Client: How does a minibinder hold a surface of mostly greasy side chains, dotted with lysines and spread over both helices and loops? The target is the nucleoid-associated protein GX159_00350 from Flavobacteriia.

Target sequence: MFGNIMEMMGKLQSAQENFTKLKERLDNQTFIETSSDGTVSITLTELATIKDIQIASGLLADKEQLEDTLVVTLNKALEKVKENAIEEAKRTAKESLPSIPGLSI

Starting binder: SDDEDDNDDDPSPEGRLARRLRRAIRRVRREILAPINAGFTTFDLILRLVRLEERGDPRAADVRAEIQRLLRHLQ

Here is the predicted structure of the unmutated complex.
């Protein structure tokens, strides 16, 4: 039984707003991932938008090391973002979606 | 395709690296956005379900099944 439909519609609108706010928050929160030797730093949003890359000038003379360090650093950052964003989306769903008879949440 | 863009014709090592990095970023964004988009779609379908159930419309069963499929993305 859904109960009061006006109340249900209000809860669903609020839930939609929570997901909109989540998406906006994730794309406005940034973090910096730095390679272990400090030569590469990548600034990303929590939605994987790349904002900045800083590369130590000495690394620019070693193309292979630069490429390897970029790949490792970026992959590490992307894994962190993926795990956090998926967890945030799941938590938002659990907090926002109403109980509906006959559905598993 | 997701793996192609305006500079896919660059055969140099630099072009190949750039394409690889863009592909990785797009893949992760797609994986992040899937559960978020499923959440938005789920809200719309729940509203439809409420209306169909109130009318006793048999299409409610199909909508319930779609909602259940989307909720698996949110587990």

Consultant: It has to match nonpolar shapes while finding partners for any polar groups it buries. All structures and binding effects discussed here are computed predictions rather than measurements. Each variant is compared with the template, the best design so far.

Client: The binder's L74, in helix 2, rests against target A93. What does L74F do?

Consultant: Predicted binding is greatly improved, and this variant becomes the template. The phenylalanine keeps A93 and also reaches target F19 and L97. Its larger ring probably fills nonpolar space that leucine leaves open.

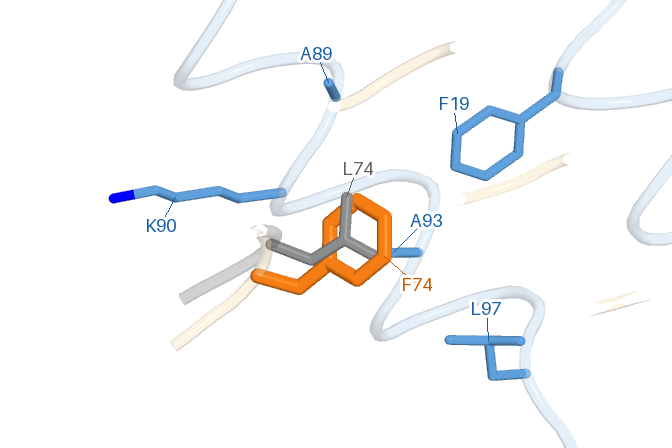
L74F is shown with target F19, A93 and L97, with the old side chain gray, the new one orange and the target's residues blue. Only one of the repeated predictions is pictured each time, with dashes for its possible hydrogen bonds; the text goes by what most predictions agree on, which may be fewer bonds.

Client: Also in helix 2, R64 hydrogen-bonds to the backbone of target P101. What about R64W?

Consultant: It is predicted to be very damaging. Tryptophan lies against target L103, but the P101 bond disappears, as do binder I67's contact with L103 and binder Q68's bond to the target S104 backbone. The new packing seems a poor trade for those links.

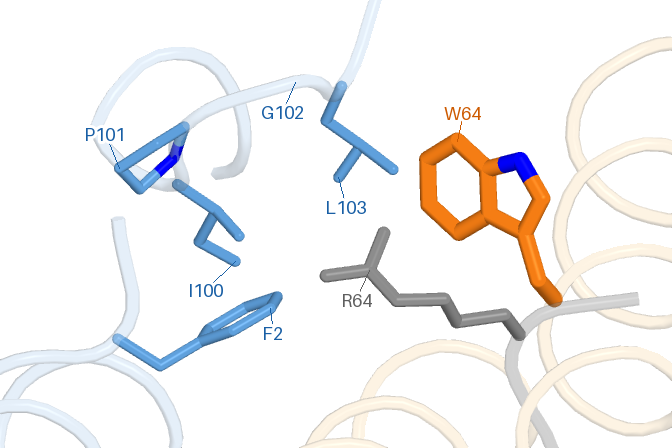
R64W is shown beside target P101, G102 and L103.

Client: V50, in helix 1, touches target F2 and I5. How does V50I fare?

Consultant: Predicted binding is essentially unchanged, so the template keeps valine. Isoleucine retains both contacts and adds target M8. There appears to be room for another methyl group, but little reward.

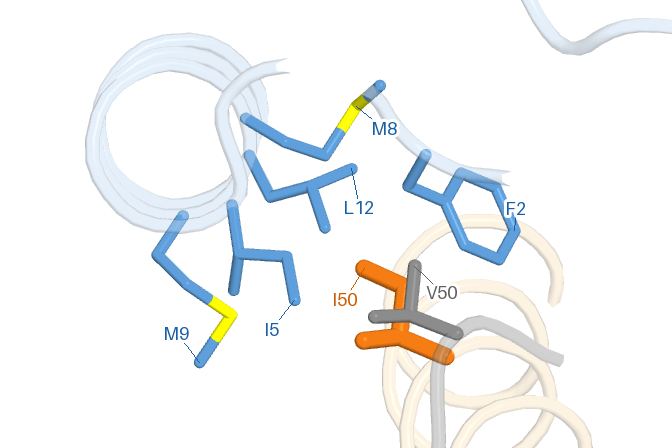
V50I is shown among target F2, I5 and M8.

Client: And R64M, replacing the arginine that bonds to target P101 with a flexible, uncharged chain?

Consultant: Predicted binding is sharply reduced. Methionine also meets target L103, and the bonds to the P101 and S104 backbones again vanish. That suggests tryptophan's bulk is not the whole problem.

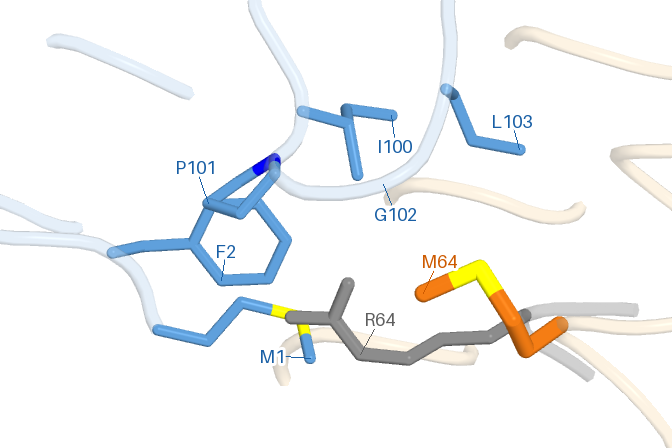
R64M is shown near target I100, P101 and L103.

Client: What if R64V puts a short, branched residue in place of that P101 partner?

Consultant: This too is predicted to be highly damaging. Valine makes no consistent target contact, and binder Q68 loses both L103 and S104. All three replacements point to arginine's long reach and hydrogen-bond donors holding the target's loop where neighboring binder residues can engage it.

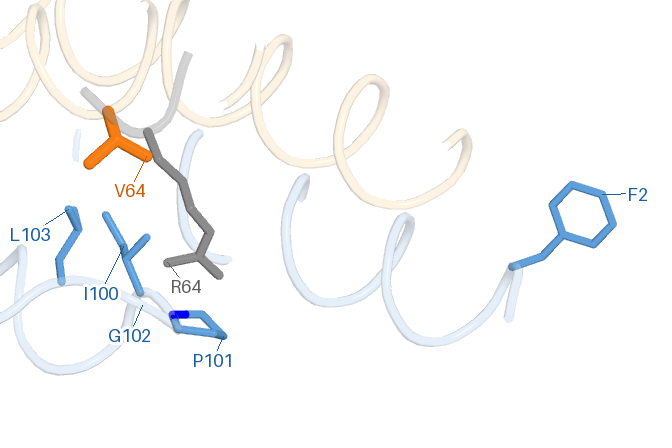
R64V is shown with the target loop from I100 to L103.

Client: I32, in helix 1, sits among target L47, V81, K82 and A85. What happens with I32Q?

Consultant: Predicted binding is greatly reduced. The variant cannot be placed reliably on the target, so its contacts are unknown. A polar amide would plausibly give up water here without finding good partners.

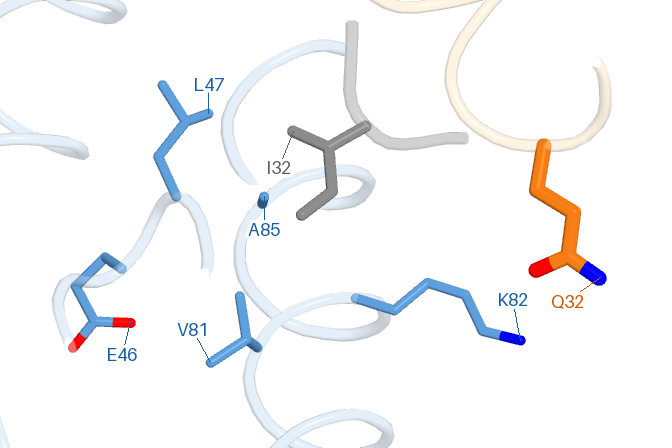
I32Q is laid onto the template's pose beside target L47, V81, K82 and A85.

Client: F40, further along helix 1, lies against target Q16, F19 and T20. How about F40Y?

Consultant: That substitution is predicted to be damaging. Tyrosine keeps Q16 and F19, but exchanges packing against T20 for hydrogen bonds to its side chain and backbone. Those bonds may not repay the cost of stripping water from the hydroxyl.

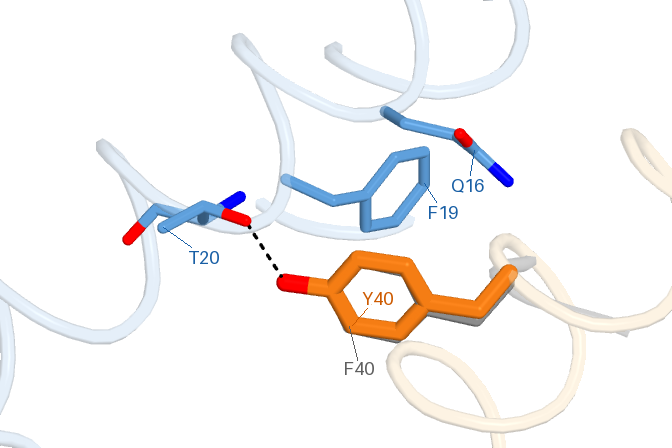
F40Y is shown against target Q16, F19 and T20.

Client: A24, in helix 1, only grazes target L78. What does A24W give?

Consultant: Much reduced predicted binding. Tryptophan contacts target L74, N75 and L78, but binder L21 loses target L74, and binder I25 loses target I50. The ring probably pushes helix 1 out of its close fit.

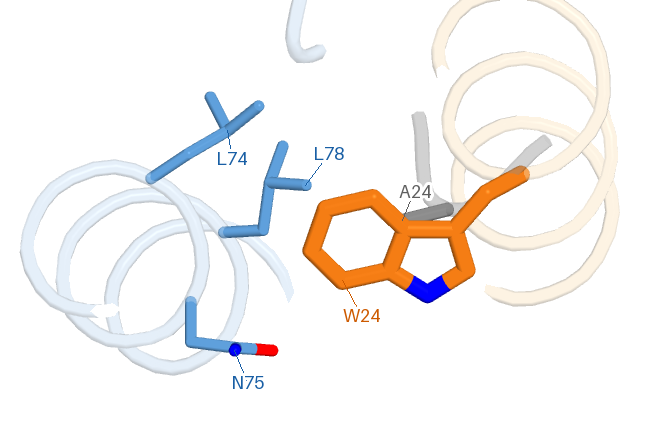
A24W is shown with target L74, N75 and L78.

Client: E54, late in helix 1, brushes target I5. And E54W?

Consultant: Predicted binding is reduced. Tryptophan meets target M1, while binder E53 loses target F2 and binder V28 loses target K82. A contact with a possibly mobile chain end may be worth less than those it displaces.

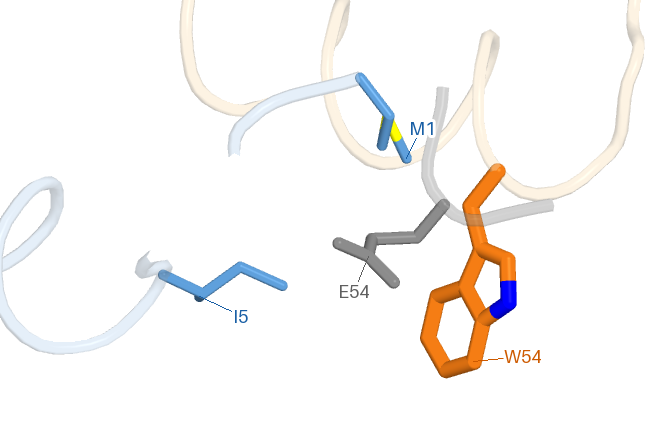
E54W is shown near target M1 and I5.

Client: I46, in helix 1, touches target L12, P98 and I100. What is the effect of I46V?

Consultant: It is predicted to be strongly damaging. Valine still reaches L12 and I100, but not P98. Isoleucine's extra carbon seems to help bridge the target's helix and loop.

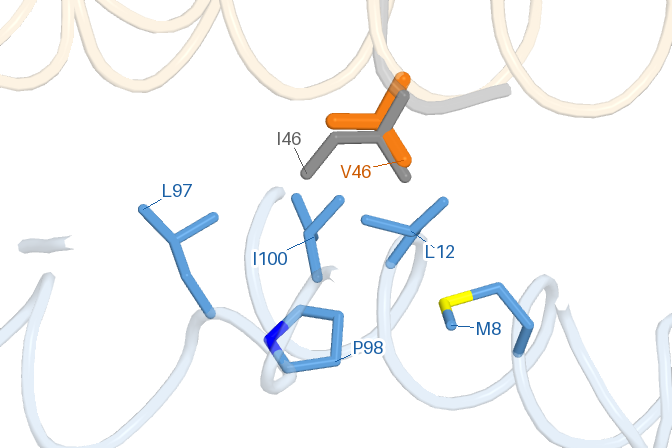
I46V is shown among target L12, P98 and I100.

Client: Back at I32, enclosed by target L47, V81, K82 and A85, how does I32N do?

Consultant: Predicted binding is heavily reduced, and no trustworthy pose emerges. With two amides of different lengths faring alike, the likely requirement is a nonpolar side chain.

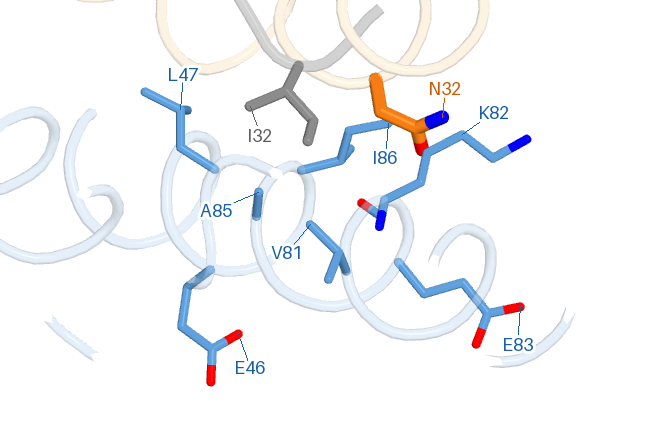
I32N is overlaid on the template's pose near target L47, V81, K82 and A85.

Client: E53, in helix 1, leans on target F2. What about E53Y?

Consultant: The change is predicted to be very damaging. Tyrosine touches both target M1 and F2, and some packing appears elsewhere, but binder R64 and Q68 lose their bonds to the target backbone. That indirect loss may outweigh the gains.

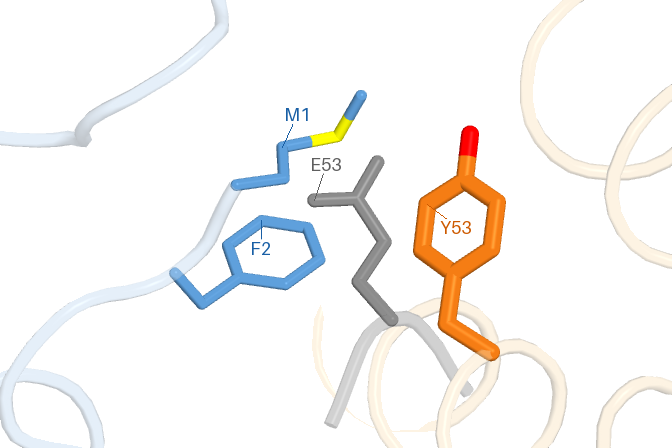
E53Y is shown beside target M1 and F2.

Client: P13, early in helix 1, has no lasting contact with the target. What does P13H do?

Consultant: It is predicted to be tolerated, with no clear gain, so proline stays. Histidine hydrogen-bonds to target E67, but at the interface's edge water probably serves about as well.

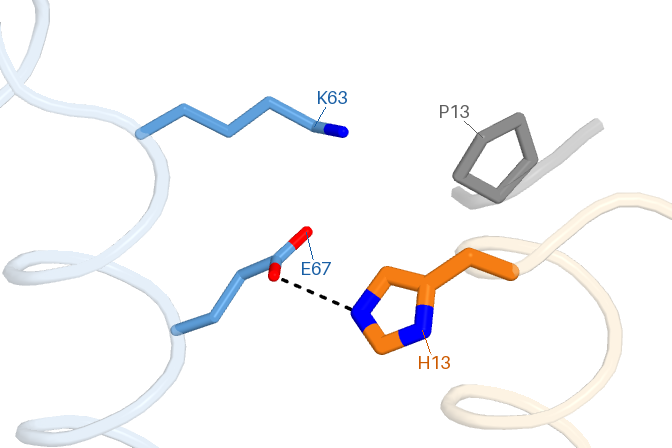
P13H is shown with target K63 and E67.

Client: I25, in helix 1, nestles against target I50, L74 and L78. How does its isomer fare in I25L?

Consultant: Predicted binding is reduced. Leucine keeps target I50 and L78 but misses target L74. Since the size is the same, the position of the branch probably matters.

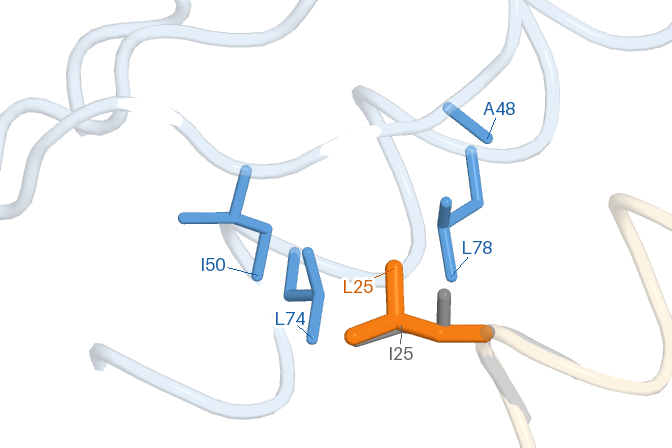
I25L is shown among target I50, L74 and L78.

Client: And A24F, where alanine lightly touches target L78?

Consultant: That is predicted to be severely damaging. Phenylalanine contacts target N75 and L78, while binder I25 loses target I50 and L78. As with tryptophan, a ring here appears to crowd out its neighbor's packing.

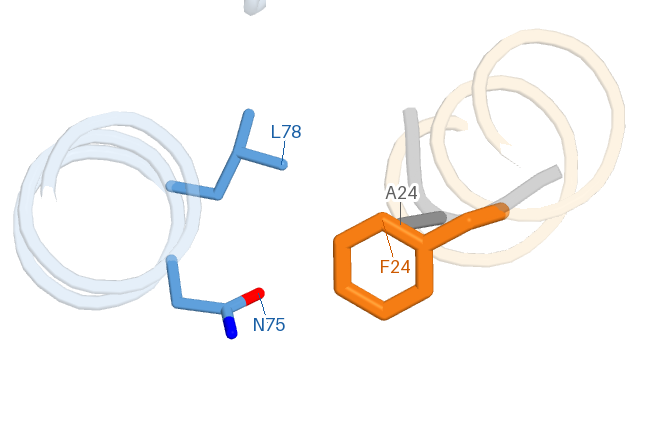
A24F is shown against target N75 and L78.

Client: Q68, in helix 2, touches target L103 and bonds to the S104 backbone. What follows from Q68H?

Consultant: Predicted binding is greatly reduced. The modelled placement is too uncertain to supply contacts that explain why. One possibility is that a rigid ring cannot reproduce glutamine's hydrogen-bond geometry.

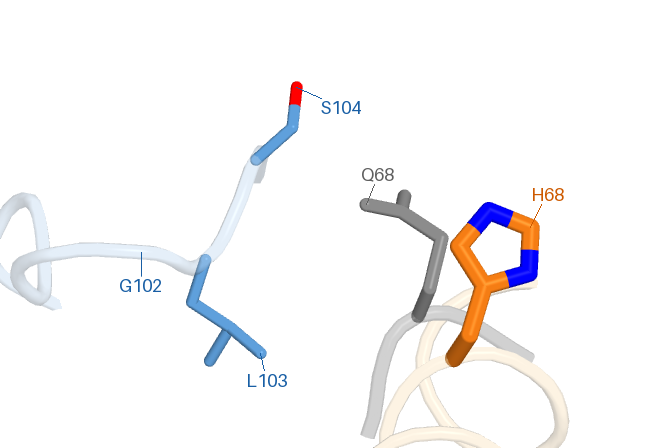
Q68H is laid onto the template's pose beside target G102, L103 and S104.

Client: E31, in helix 1, packs against target K82 and forms a salt bridge with it. What about E31R?

Consultant: It is predicted to be highly damaging. Arginine still touches K82, but now two positive charges sit together. Replacing attraction with repulsion is the likely cause.

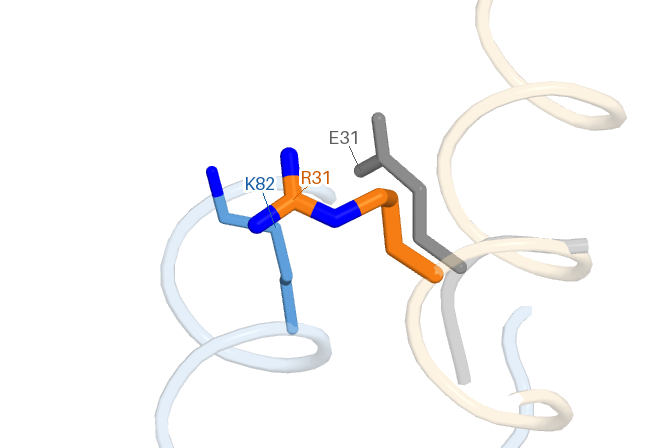
E31R is shown next to target K82.

Client: F43, in helix 1, contacts target A15, Q16, F19 and L97. How does F43I compare?

Consultant: It is predicted to be advantageous, and joins the template. Isoleucine gives up F19, keeps the other three and adds target L12. Binder I36 also gains target K23, and binder T42 gains L97, although binder V28 loses target K82. The smaller side chain may let this stretch of helix settle closer.

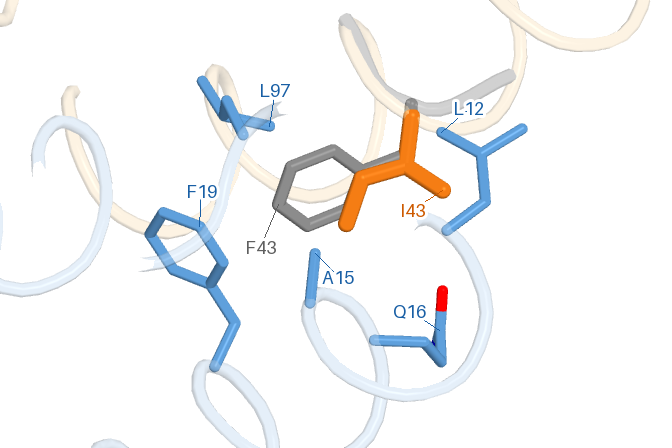
F43I is shown among target L12, A15, Q16, F19 and L97.

Client: Which design comes out best overall?

Consultant: The one carrying L74F and F43I. Its predicted binding is greatly improved over the start, and its interface is modelled with confidence.

Final binder: SDDEDDNDDDPSPEGRLARRLRRAIRRVRREILAPINAGFTTIDLILRLVRLEERGDPRAADVRAEIQRLLRHFQ

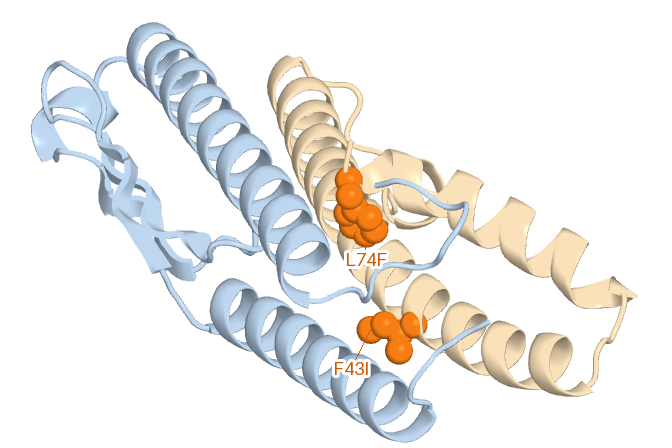
The whole final complex is shown with the target pale blue, the binder pale orange and the side chains from L74F and F43I as orange spheres.

Client: So what does this target want from a binder?

Consultant: The predictions favor a closely fitted nonpolar face: isoleucine at binder positions 25, 32, 43 and 46, and phenylalanine at 40 and 74. They also favor specific polar partners, with binder R64 and Q68 bonding to the target's loop backbone and binder E31 pairing with target K82. Binder position 24 does best small, while 50 accepts valine or isoleucine and 13 accepts proline or histidine.

On the binder, they argue against amides at 32, a positive charge at 31, a ring hydroxyl at 40, shortening I46, and large aromatics at 24, 53 or 54. An added contact is generally not expected to help when it costs established packing or a hydrogen bond to the target's backbone.